The target is the polyketide-8 synthase acyl carrier protein from Myxococcota.

Target sequence: MSAQSQVLNELLTLAAERFRKERSELDEAADMFDALDIDSMQALSLLSALEEKFGVEIPDYEVQDVRTFAELADVVASRI

Starting nanobody, numbered sequentially rather than by an antibody scheme: QVQLQESGGGLVQAGGSLRLSCAASGSLSRRAVMGWYRQAPGKQREFVAISSSEGTEYAGSVKGRFTISRDNAKNTVYLQMNSLEPEDTAVYYCNVLQGFTHYWGQGTQVTVSA

Here is the predicted structure of the unmutated complex.
């Protein structure tokens, strides 16, 4: 399993659990702020959880244009 | 993209009040986090107040004296500054966090004379 696929799977699982969404309804290409109905502080909390799970640190400038789950997973995976 | 225009700064005597405004243009989500930061001469920019979907938060040094509010219909955030003191002198910056992107205003000068 690729690093990106591992991160994406964990991200979707974590997002569904944290924000009480159906895992099956989360499309990797969707805008996660809209799909989860969350603000930026809630999204940063989700990113922090991924950083802890995968043991990485992501500089702010690497995520500033990220909107979709797939995009966030790509950034995190690049640091594994 | 989001562009920010601050207004309301100026010169005021200690004990006085000012109200800062920041109008955001462009496609601003109601989920955007809007806030105020300030930078005094020779110091680093510091947090003042934010308004998010979960409520408001203030720096300890301004709590009880400053009030952040927002009008989502106008895409505008306000900072009511009461009981101003010389140590509040700074350039005040509006900030919007939308997605993972910070947008900054150009700043408005607030000067509090003794």
């Amino acid at each position: 399993m690729s690093a990106q696929s591992q991160v994406l799977n964990e991200l979707l699982t974590l997002a569904a659990e944290r924000f009480r969404k159906e895992r099956s309804e989360l499309d990797e290409a969707a805008d996660m702020f809209d799909a989860l109905d969350i603000d930026s502080m809630q999204a940063l909390s989700l990113l922090s959880a991924l950083e802890e799970k995968f043991g990485v640190e992501i500089p702010d400038y690497e995520v500033q244009d990220v909107r979709t789950f797939a995009e966030l997973a790509d950034v995190v995976a690049s640091r594994i | 993209q989001v562009q920010l225009q601050e207004s309301g700064g100026g010169l005021v005597q200690a004990g006085g009040s000012l109200r800062l405004s920041c109008a955001a243009s462009g496609s601003l989500s109601r989920r955007a986090v809007m806030g105020w930061y300030r930078q005094a001469p020779g110091k680093q920019r510091e947090f003042v107040a934010i308004s998010s979907s979960e409520g408001t938060e203030y720096a300890g040094s301004v709590k009880g004296r400053f009030t952040i509010s927002r009008d989502n219909a106008k895409n505008t955030v306000y900072l009511q500054m009461n009981s101003l003191e010389p140590e509040d002198t700074a350039v005040y910056y509006c900030n919007v966090l939308q997605g993972f992107t910070h947008y900054w205003g150009q700043g408005t000068q607030v000067t509090v004379s003794a």

All structures and outcomes described here are computed predictions, not laboratory measurements.

## Mutant 1: S52K and G99Q

Binder S52, in CDR2, only grazes target D39 and M41, while G99, in CDR3, hydrogen bonds through its backbone to target S40. The mutant's predicted engagement with the target intensifies greatly, and it becomes the running best.

Q99 keeps the backbone bond, rests against target F33, and hydrogen bonds to R67 and the backbone of Q64. K52 stays peripheral. Binder R31 gains contacts with target F33 and S40, while F100 and T101 lose contacts with target Q64. The new glutamine offers a plausible explanation, but neither substitution is tested alone.

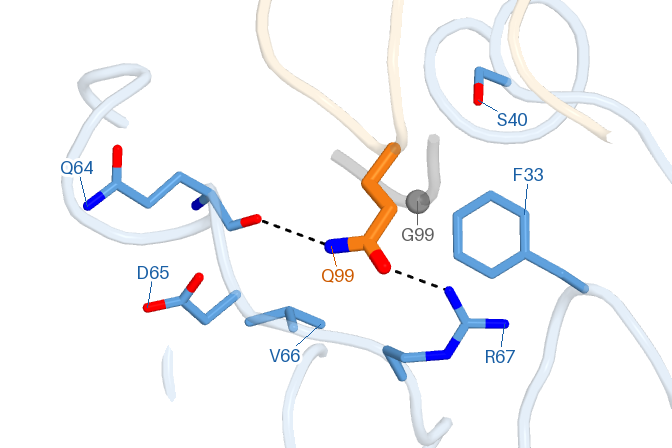
G99Q, with the old residue in gray, the new side chain in orange, and target F33, S40, Q64 and R67 among the residues in blue. Each close-up shows one of several predicted models, with close polar atoms joined by dashes; the text goes by what most predictions agree on, which may be fewer bonds.

## Mutant 2: S53R and L97V

Binder S53, in CDR2, hydrogen bonds to target D39 through both side chain and backbone. L97, in CDR3, lies against target S40, M41 and L44, with a backbone bond to S40. Versus the running best, this mutant is predicted to be the weaker binder and is dropped.

R53 trades target D39 for a salt bridge with D37, and the shorter V97 loses target L44 and the S40 bond. Either loss could be responsible.

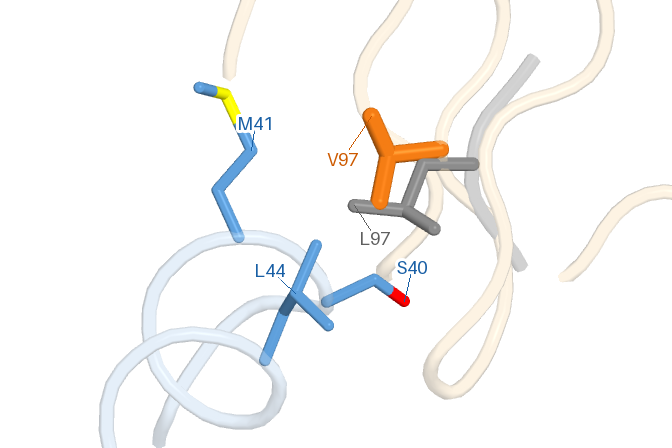
L97V beside target S40, M41 and L44.

## Mutant 3: R31M and I50M

Binder R31, in CDR1, forms salt bridges with target D34 and D37 and hydrogen bonds to the backbones of F33, I38 and S40. I50, in CDR2, touches target M41. The computed verdict is strongly detrimental, and neither substitution is kept.

M31 lies along target D37 to D39 without the salt bridges, and M50 still meets target M41. Leaving the acidic patch without a polar partner may be costly, although I50M could also contribute.

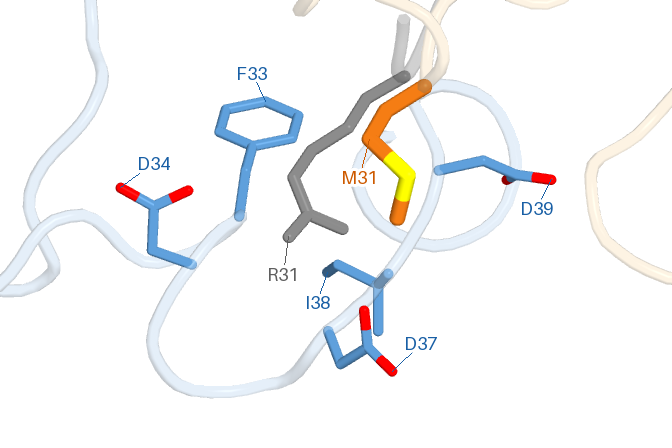
R31M near target F33, D34, D37, I38 and D39.

## Mutant 4: T101V

Binder T101, in CDR3, makes only glancing contact with target Q64. The T101V mutant's modelled engagement strengthens, making it the running best.

V101 sits against target D60 and Q64, although binder I50 and E54 lose contacts with target M41 and Q42. Replacing a hydroxyl with a methyl probably suits the carbon portions of the neighbouring side chains.

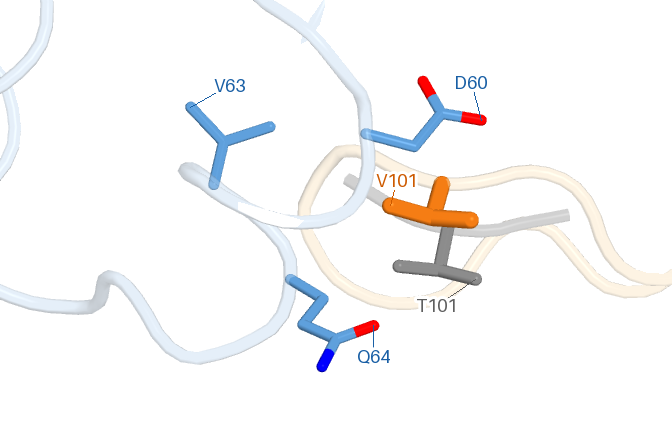
T101V beside target D60, V63 and Q64.

## Mutant 5: R31Y and Q98E

Binder R31 pairs with target D34 and D37, while Q98, in CDR3, just brushes target S40. The mutant is expected to bind about as well as the running best, which stays in place.

Y31 contacts target F33 and D39 and hydrogen bonds to D34, and binder R30 picks up a salt bridge to that same aspartate. E98 remains marginal. The new contacts may offset the lost ones, suggesting that arginine is replaceable at 31.

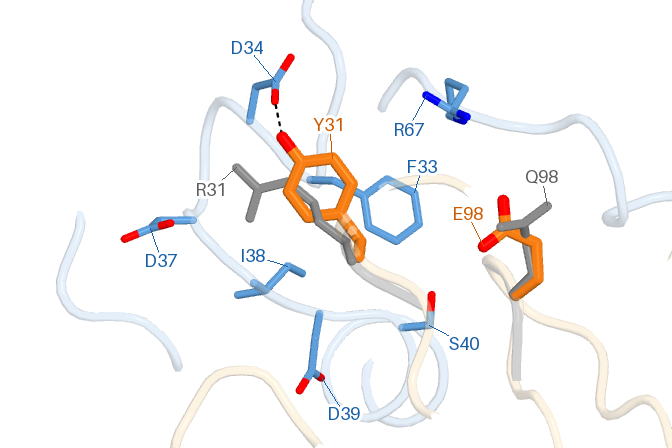
R31Y and Q98E, with target residues including F33, D34, D37 and S40.

## Mutant 6: S53P and F100G

Binder S53 bonds to target D39. F100, in CDR3, fills a hydrophobic pocket formed by target M32, F33, A43, L44, L47, V63, V66 and L72. The prediction judges this pair highly damaging, and it is discarded.

The mutant cannot be placed reliably on the target, so its contacts are unknown. Glycine presumably leaves the pocket empty, and proline has neither the hydroxyl nor the backbone NH of serine.

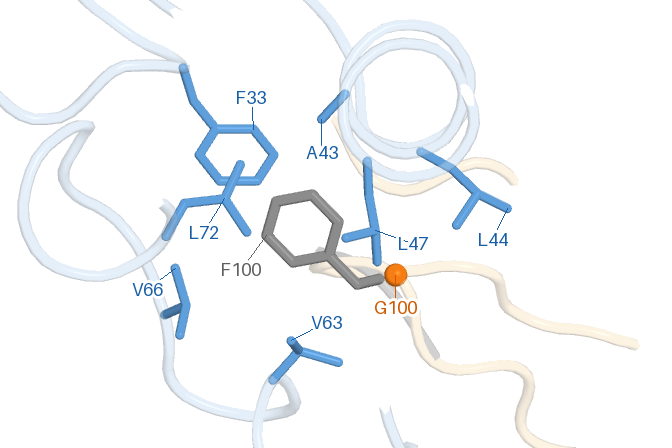
F100G laid onto the earlier design's pose, among target F33, L44, L47, V63 and L72.

## Mutant 7: F100Y

This substitution adds a hydroxyl to the binder ring that occupies the target's hydrophobic pocket. Predicted engagement fades, so F100 stays.

Y100 keeps target A43, L44, L47, V63 and V66 but loses M32, F33 and L72. The polar tip probably keeps the ring from seating as well in these nonpolar surroundings.

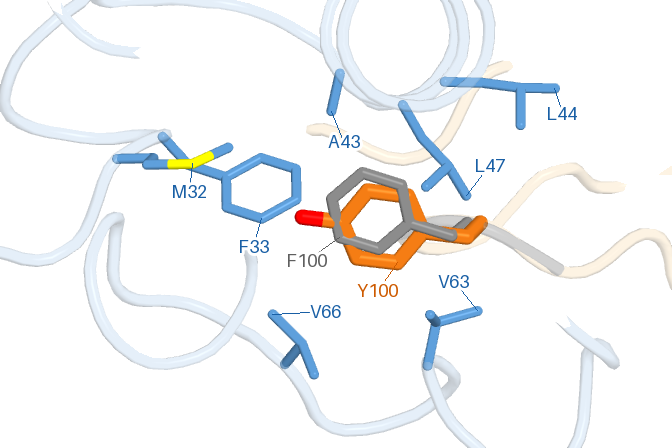
F100Y with target M32, F33, A43, L44, L47, V63 and V66.

## Mutant 8: S53T and F100Y

Binder S53 hydrogen bonds to target D39, and F100 reaches target M32 and L72 in the pocket. Against the running best, the mutant is modelled as a much weaker binder and is set aside.

Y100 bonds to the backbone of target V66 but again misses M32 and L72. T53 keeps its side-chain bond to target D39 and loses the backbone one. Since the drop exceeds that of F100Y alone, threonine's extra methyl appears to add a penalty.

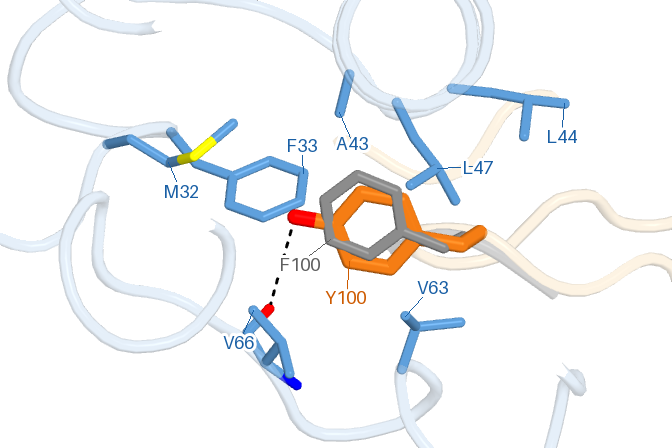
F100Y in this double mutant, near target M32, F33, L47 and V66.

## Mutant 9: S29E and F100G

Binder S29, in CDR1, scarcely reaches target R67, whereas F100 is surrounded by the pocket. The modelled effect is severely detrimental, and the running best stands.

Once more, no dependable pose emerges. Loss of the ring, shared with mutant 6, is the likeliest cause, though the part played by S29E cannot be separated.

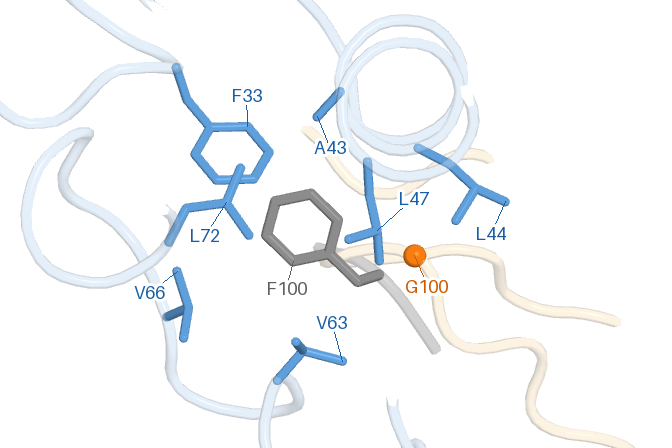
F100G superimposed on the earlier design's pose, with target F33, A43, L47, V66 and L72.

## Mutant 10: K52L

Binder K52 sits at the fringe of target D39 and M41. With leucine there, engagement is predicted to weaken, so lysine is retained.

L52 settles against target M41, and nothing else changes. The contacts do not explain the result, but they show that added hydrophobic contact need not help.

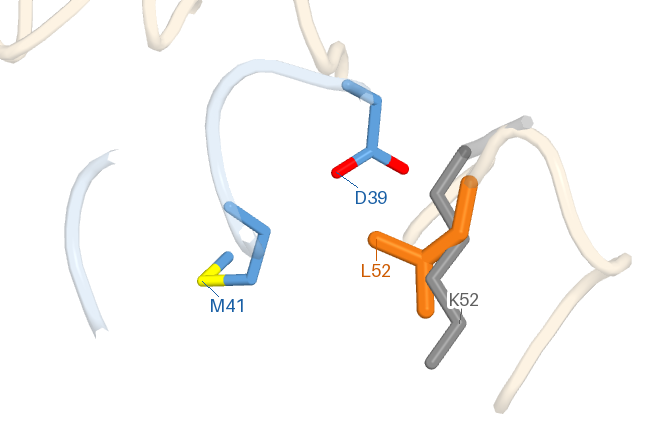
K52L next to target D39 and M41.

## Mutant 11: R31S and F100Y

Binder R31 bridges target D34 and D37, and F100 occupies the pocket. Relative to the running best, this is the weaker predicted binder, and it is not carried forward.

S31 keeps the backbone bonds to target S40 but forms no salt bridges. Y100 bonds to the target V66 backbone and loses M32 and L72. The decline resembles that of F100Y alone, hinting that R31 matters less than its contacts suggest.

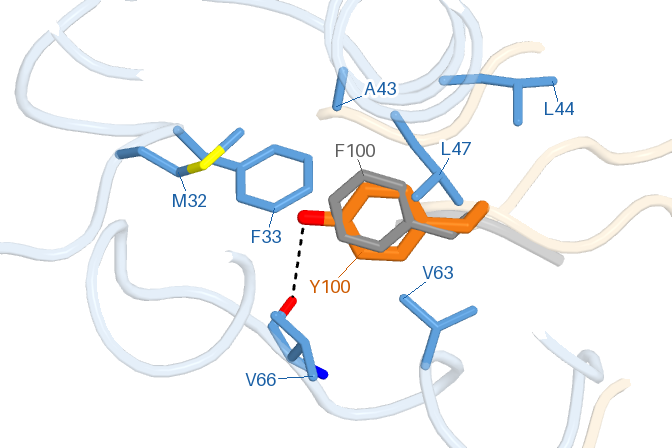
F100Y amid target M32, F33, L44, V63 and V66.

## Mutant 12: V101I

Binder V101 rests on target D60 and Q64. The computed verdict on V101I is inconsequential, and valine stays.

I101 touches the same residues, so its extra carbon apparently finds nothing more to cover.

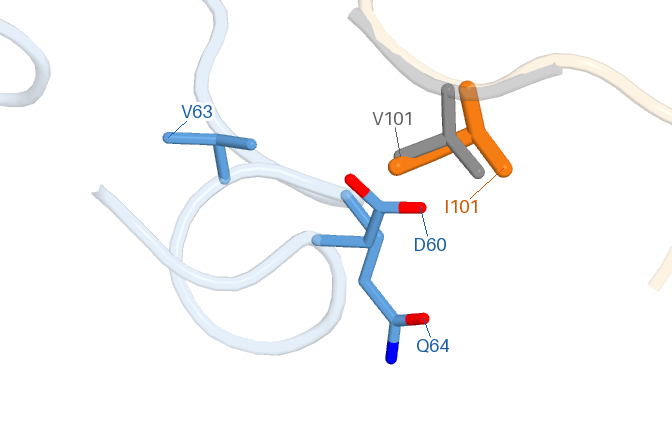
V101I alongside target D60, V63 and Q64.

## Mutant 13: L97M and Y103F

Binder L97 covers target S40, M41 and L44, and Y103, also in CDR3, skims target Q64. The mutant's hold on the target is expected to loosen, and both substitutions are dropped.

M97 keeps leucine's contacts, while F103 has no stable partner. Target L44 now meets binder H102 and no longer F100. A more flexible methionine may disturb the packing around L44, but the lost hydroxyl at 103 could matter too.

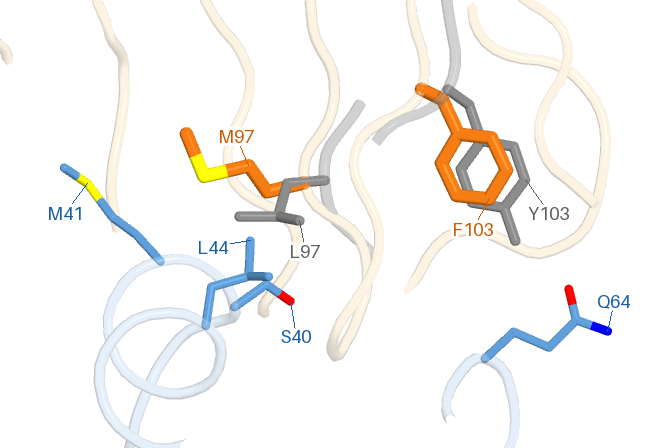
L97M and Y103F with target S40, M41, L44 and Q64.

## Mutant 14: L28V and Q98N

Binder L28, in CDR1, has no lasting contact with the target, and Q98 only brushes target S40. Versus the running best, the mutant is predicted to be the stronger binder and takes its place.

V28 and N98 are as uninvolved as their predecessors, but binder R30 gains a salt bridge with target D34. An indirect effect on loop shape is plausible and could come from either substitution.

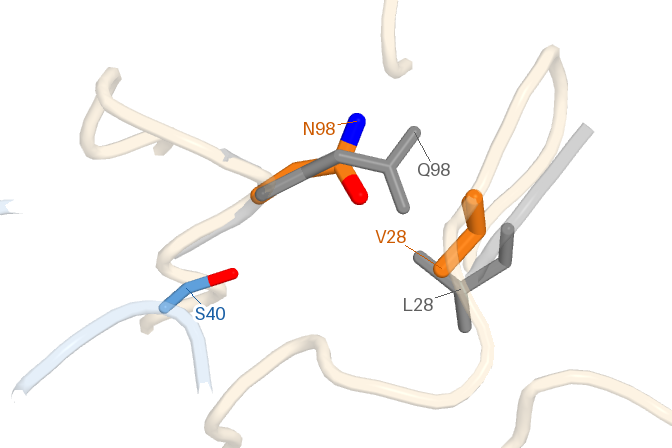
Q98N and L28V, shown with target S40.

## Mutant 15: S53H and L97V

Binder S53 bonds to target D39, and L97 spans target S40, M41 and L44. The prediction finds the pair detrimental, leaving the running best unchanged.

H53 keeps the backbone bond to target D39, but its side chain bonds to D37 instead. V97 again gives up target L44 and the S40 bond. The parallel with mutant 2 suggests that valine is too short, although position 53 changes in both.

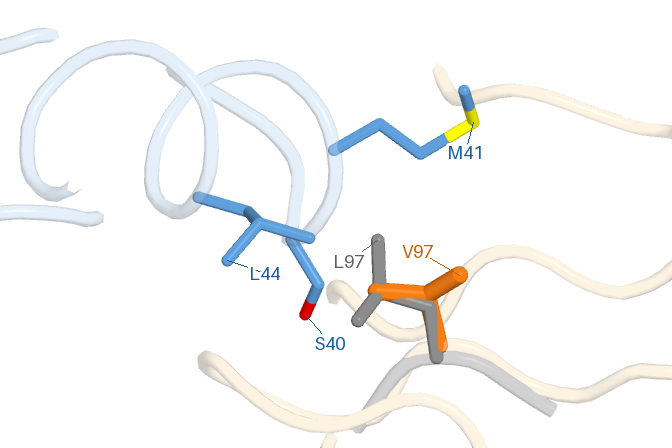
L97V facing target S40, M41 and L44.

## Mutant 16: S53Y and F100W

Larger aromatics replace binder S53, the partner of target D39, and F100, the pocket's occupant. Computed engagement falls sharply, and neither is kept.

Y53 touches target D39 without hydrogen bonding. W100 gains target Q64 and a bond to the V66 backbone but loses L44 and L72, and the salt bridge from binder R30 disappears. One or both rings are probably too bulky for their sites.

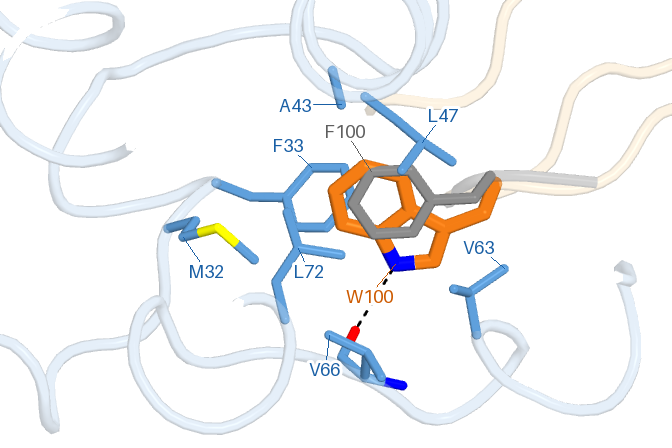
F100W among target M32, F33, L47, V63, V66 and L72.

## Mutant 17: L97T and F100E

Binder L97 and F100 cover adjoining hydrophobic surfaces and share target L44. Compared with the running best, the mutant is expected to bind far more weakly and is rejected.

Its position on the target is too uncertain to assign contacts. Burying a charge in a nonpolar pocket is likely costly, and threonine offers less hydrophobic surface than leucine.

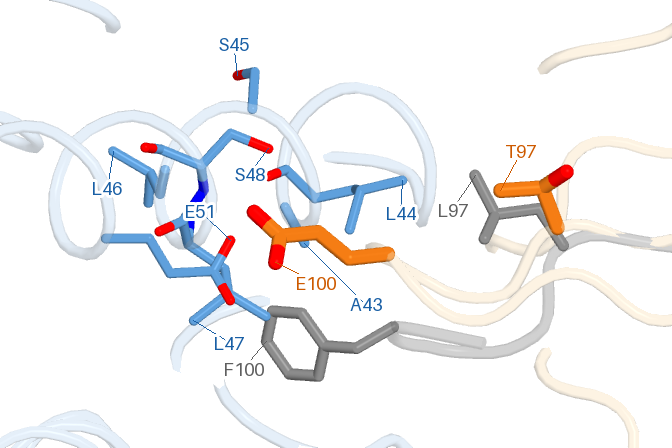
F100E and L97T placed on the earlier design's pose, near target A43, L44, L47 and E51.

## Mutant 18: V101R

Binder V101 lies against target D60 and Q64. The predicted verdict on arginine is unfavorable, so valine remains.

R101 forms a salt bridge with target D60 and a hydrogen bond to Q64, but binder F100 loses target L72. The new polar bonds may not repay the cost of ordering a long side chain and shifting the neighbouring ring.

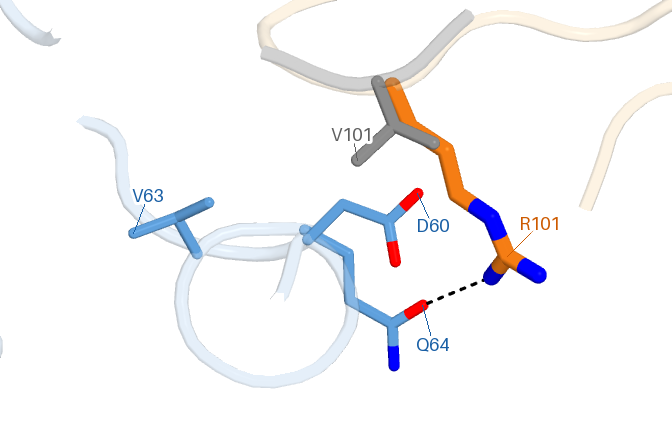
V101R near target D60, V63 and Q64.

## The final design

The overall best is mutant 14, which carries L28V, S52K, Q98N, G99Q and T101V. It is predicted to bind far better than the start, with a confidently modelled interface.

Final sequence: QVQLQESGGGLVQAGGSLRLSCAASGSVSRRAVMGWYRQAPGKQREFVAISKSEGTEYAGSVKGRFTISRDNAKNTVYLQMNSLEPEDTAVYYCNVLNQFVHYWGQGTQVTVSA

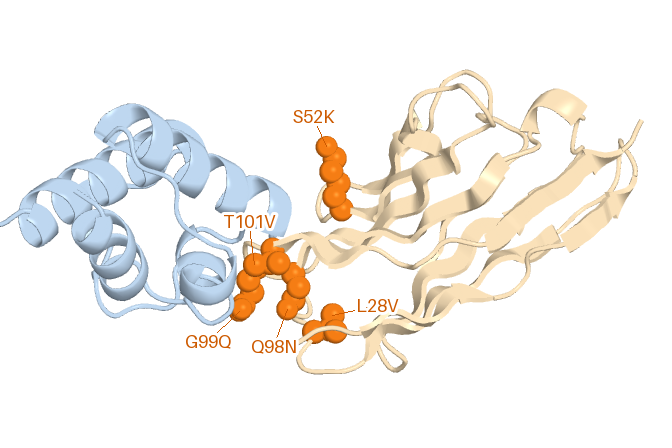
The final complex, with the target pale blue, the binder pale orange and the side chains that differ from the start as orange spheres.

## What the target wants

The predictions favor phenylalanine at binder position 100, filling the target's hydrophobic pocket. Tyrosine alone fares worse, and every mutant containing glycine, glutamate or tryptophan there fares much worse. Around that ring, they favor leucine at 97 against target M41 and L44, and valine or isoleucine at 101 over threonine or arginine. Glutamine at 99 reaches target F33, Q64 and R67, though its gain is seen only together with K52, which is itself preferred to leucine.

Along the target's acidic stretch from D34 to D39, the favored designs present polar partners: a small serine at binder position 53 for target D39, and arginines at 30 and 31 for target D34 and D37. Tyrosine at 31 is tolerated alongside Q98E, and V28 with N98 appears to help indirectly. The predictions argue against enlarging position 53, shortening 97, or trading the fit of F100 for an extra polar bond.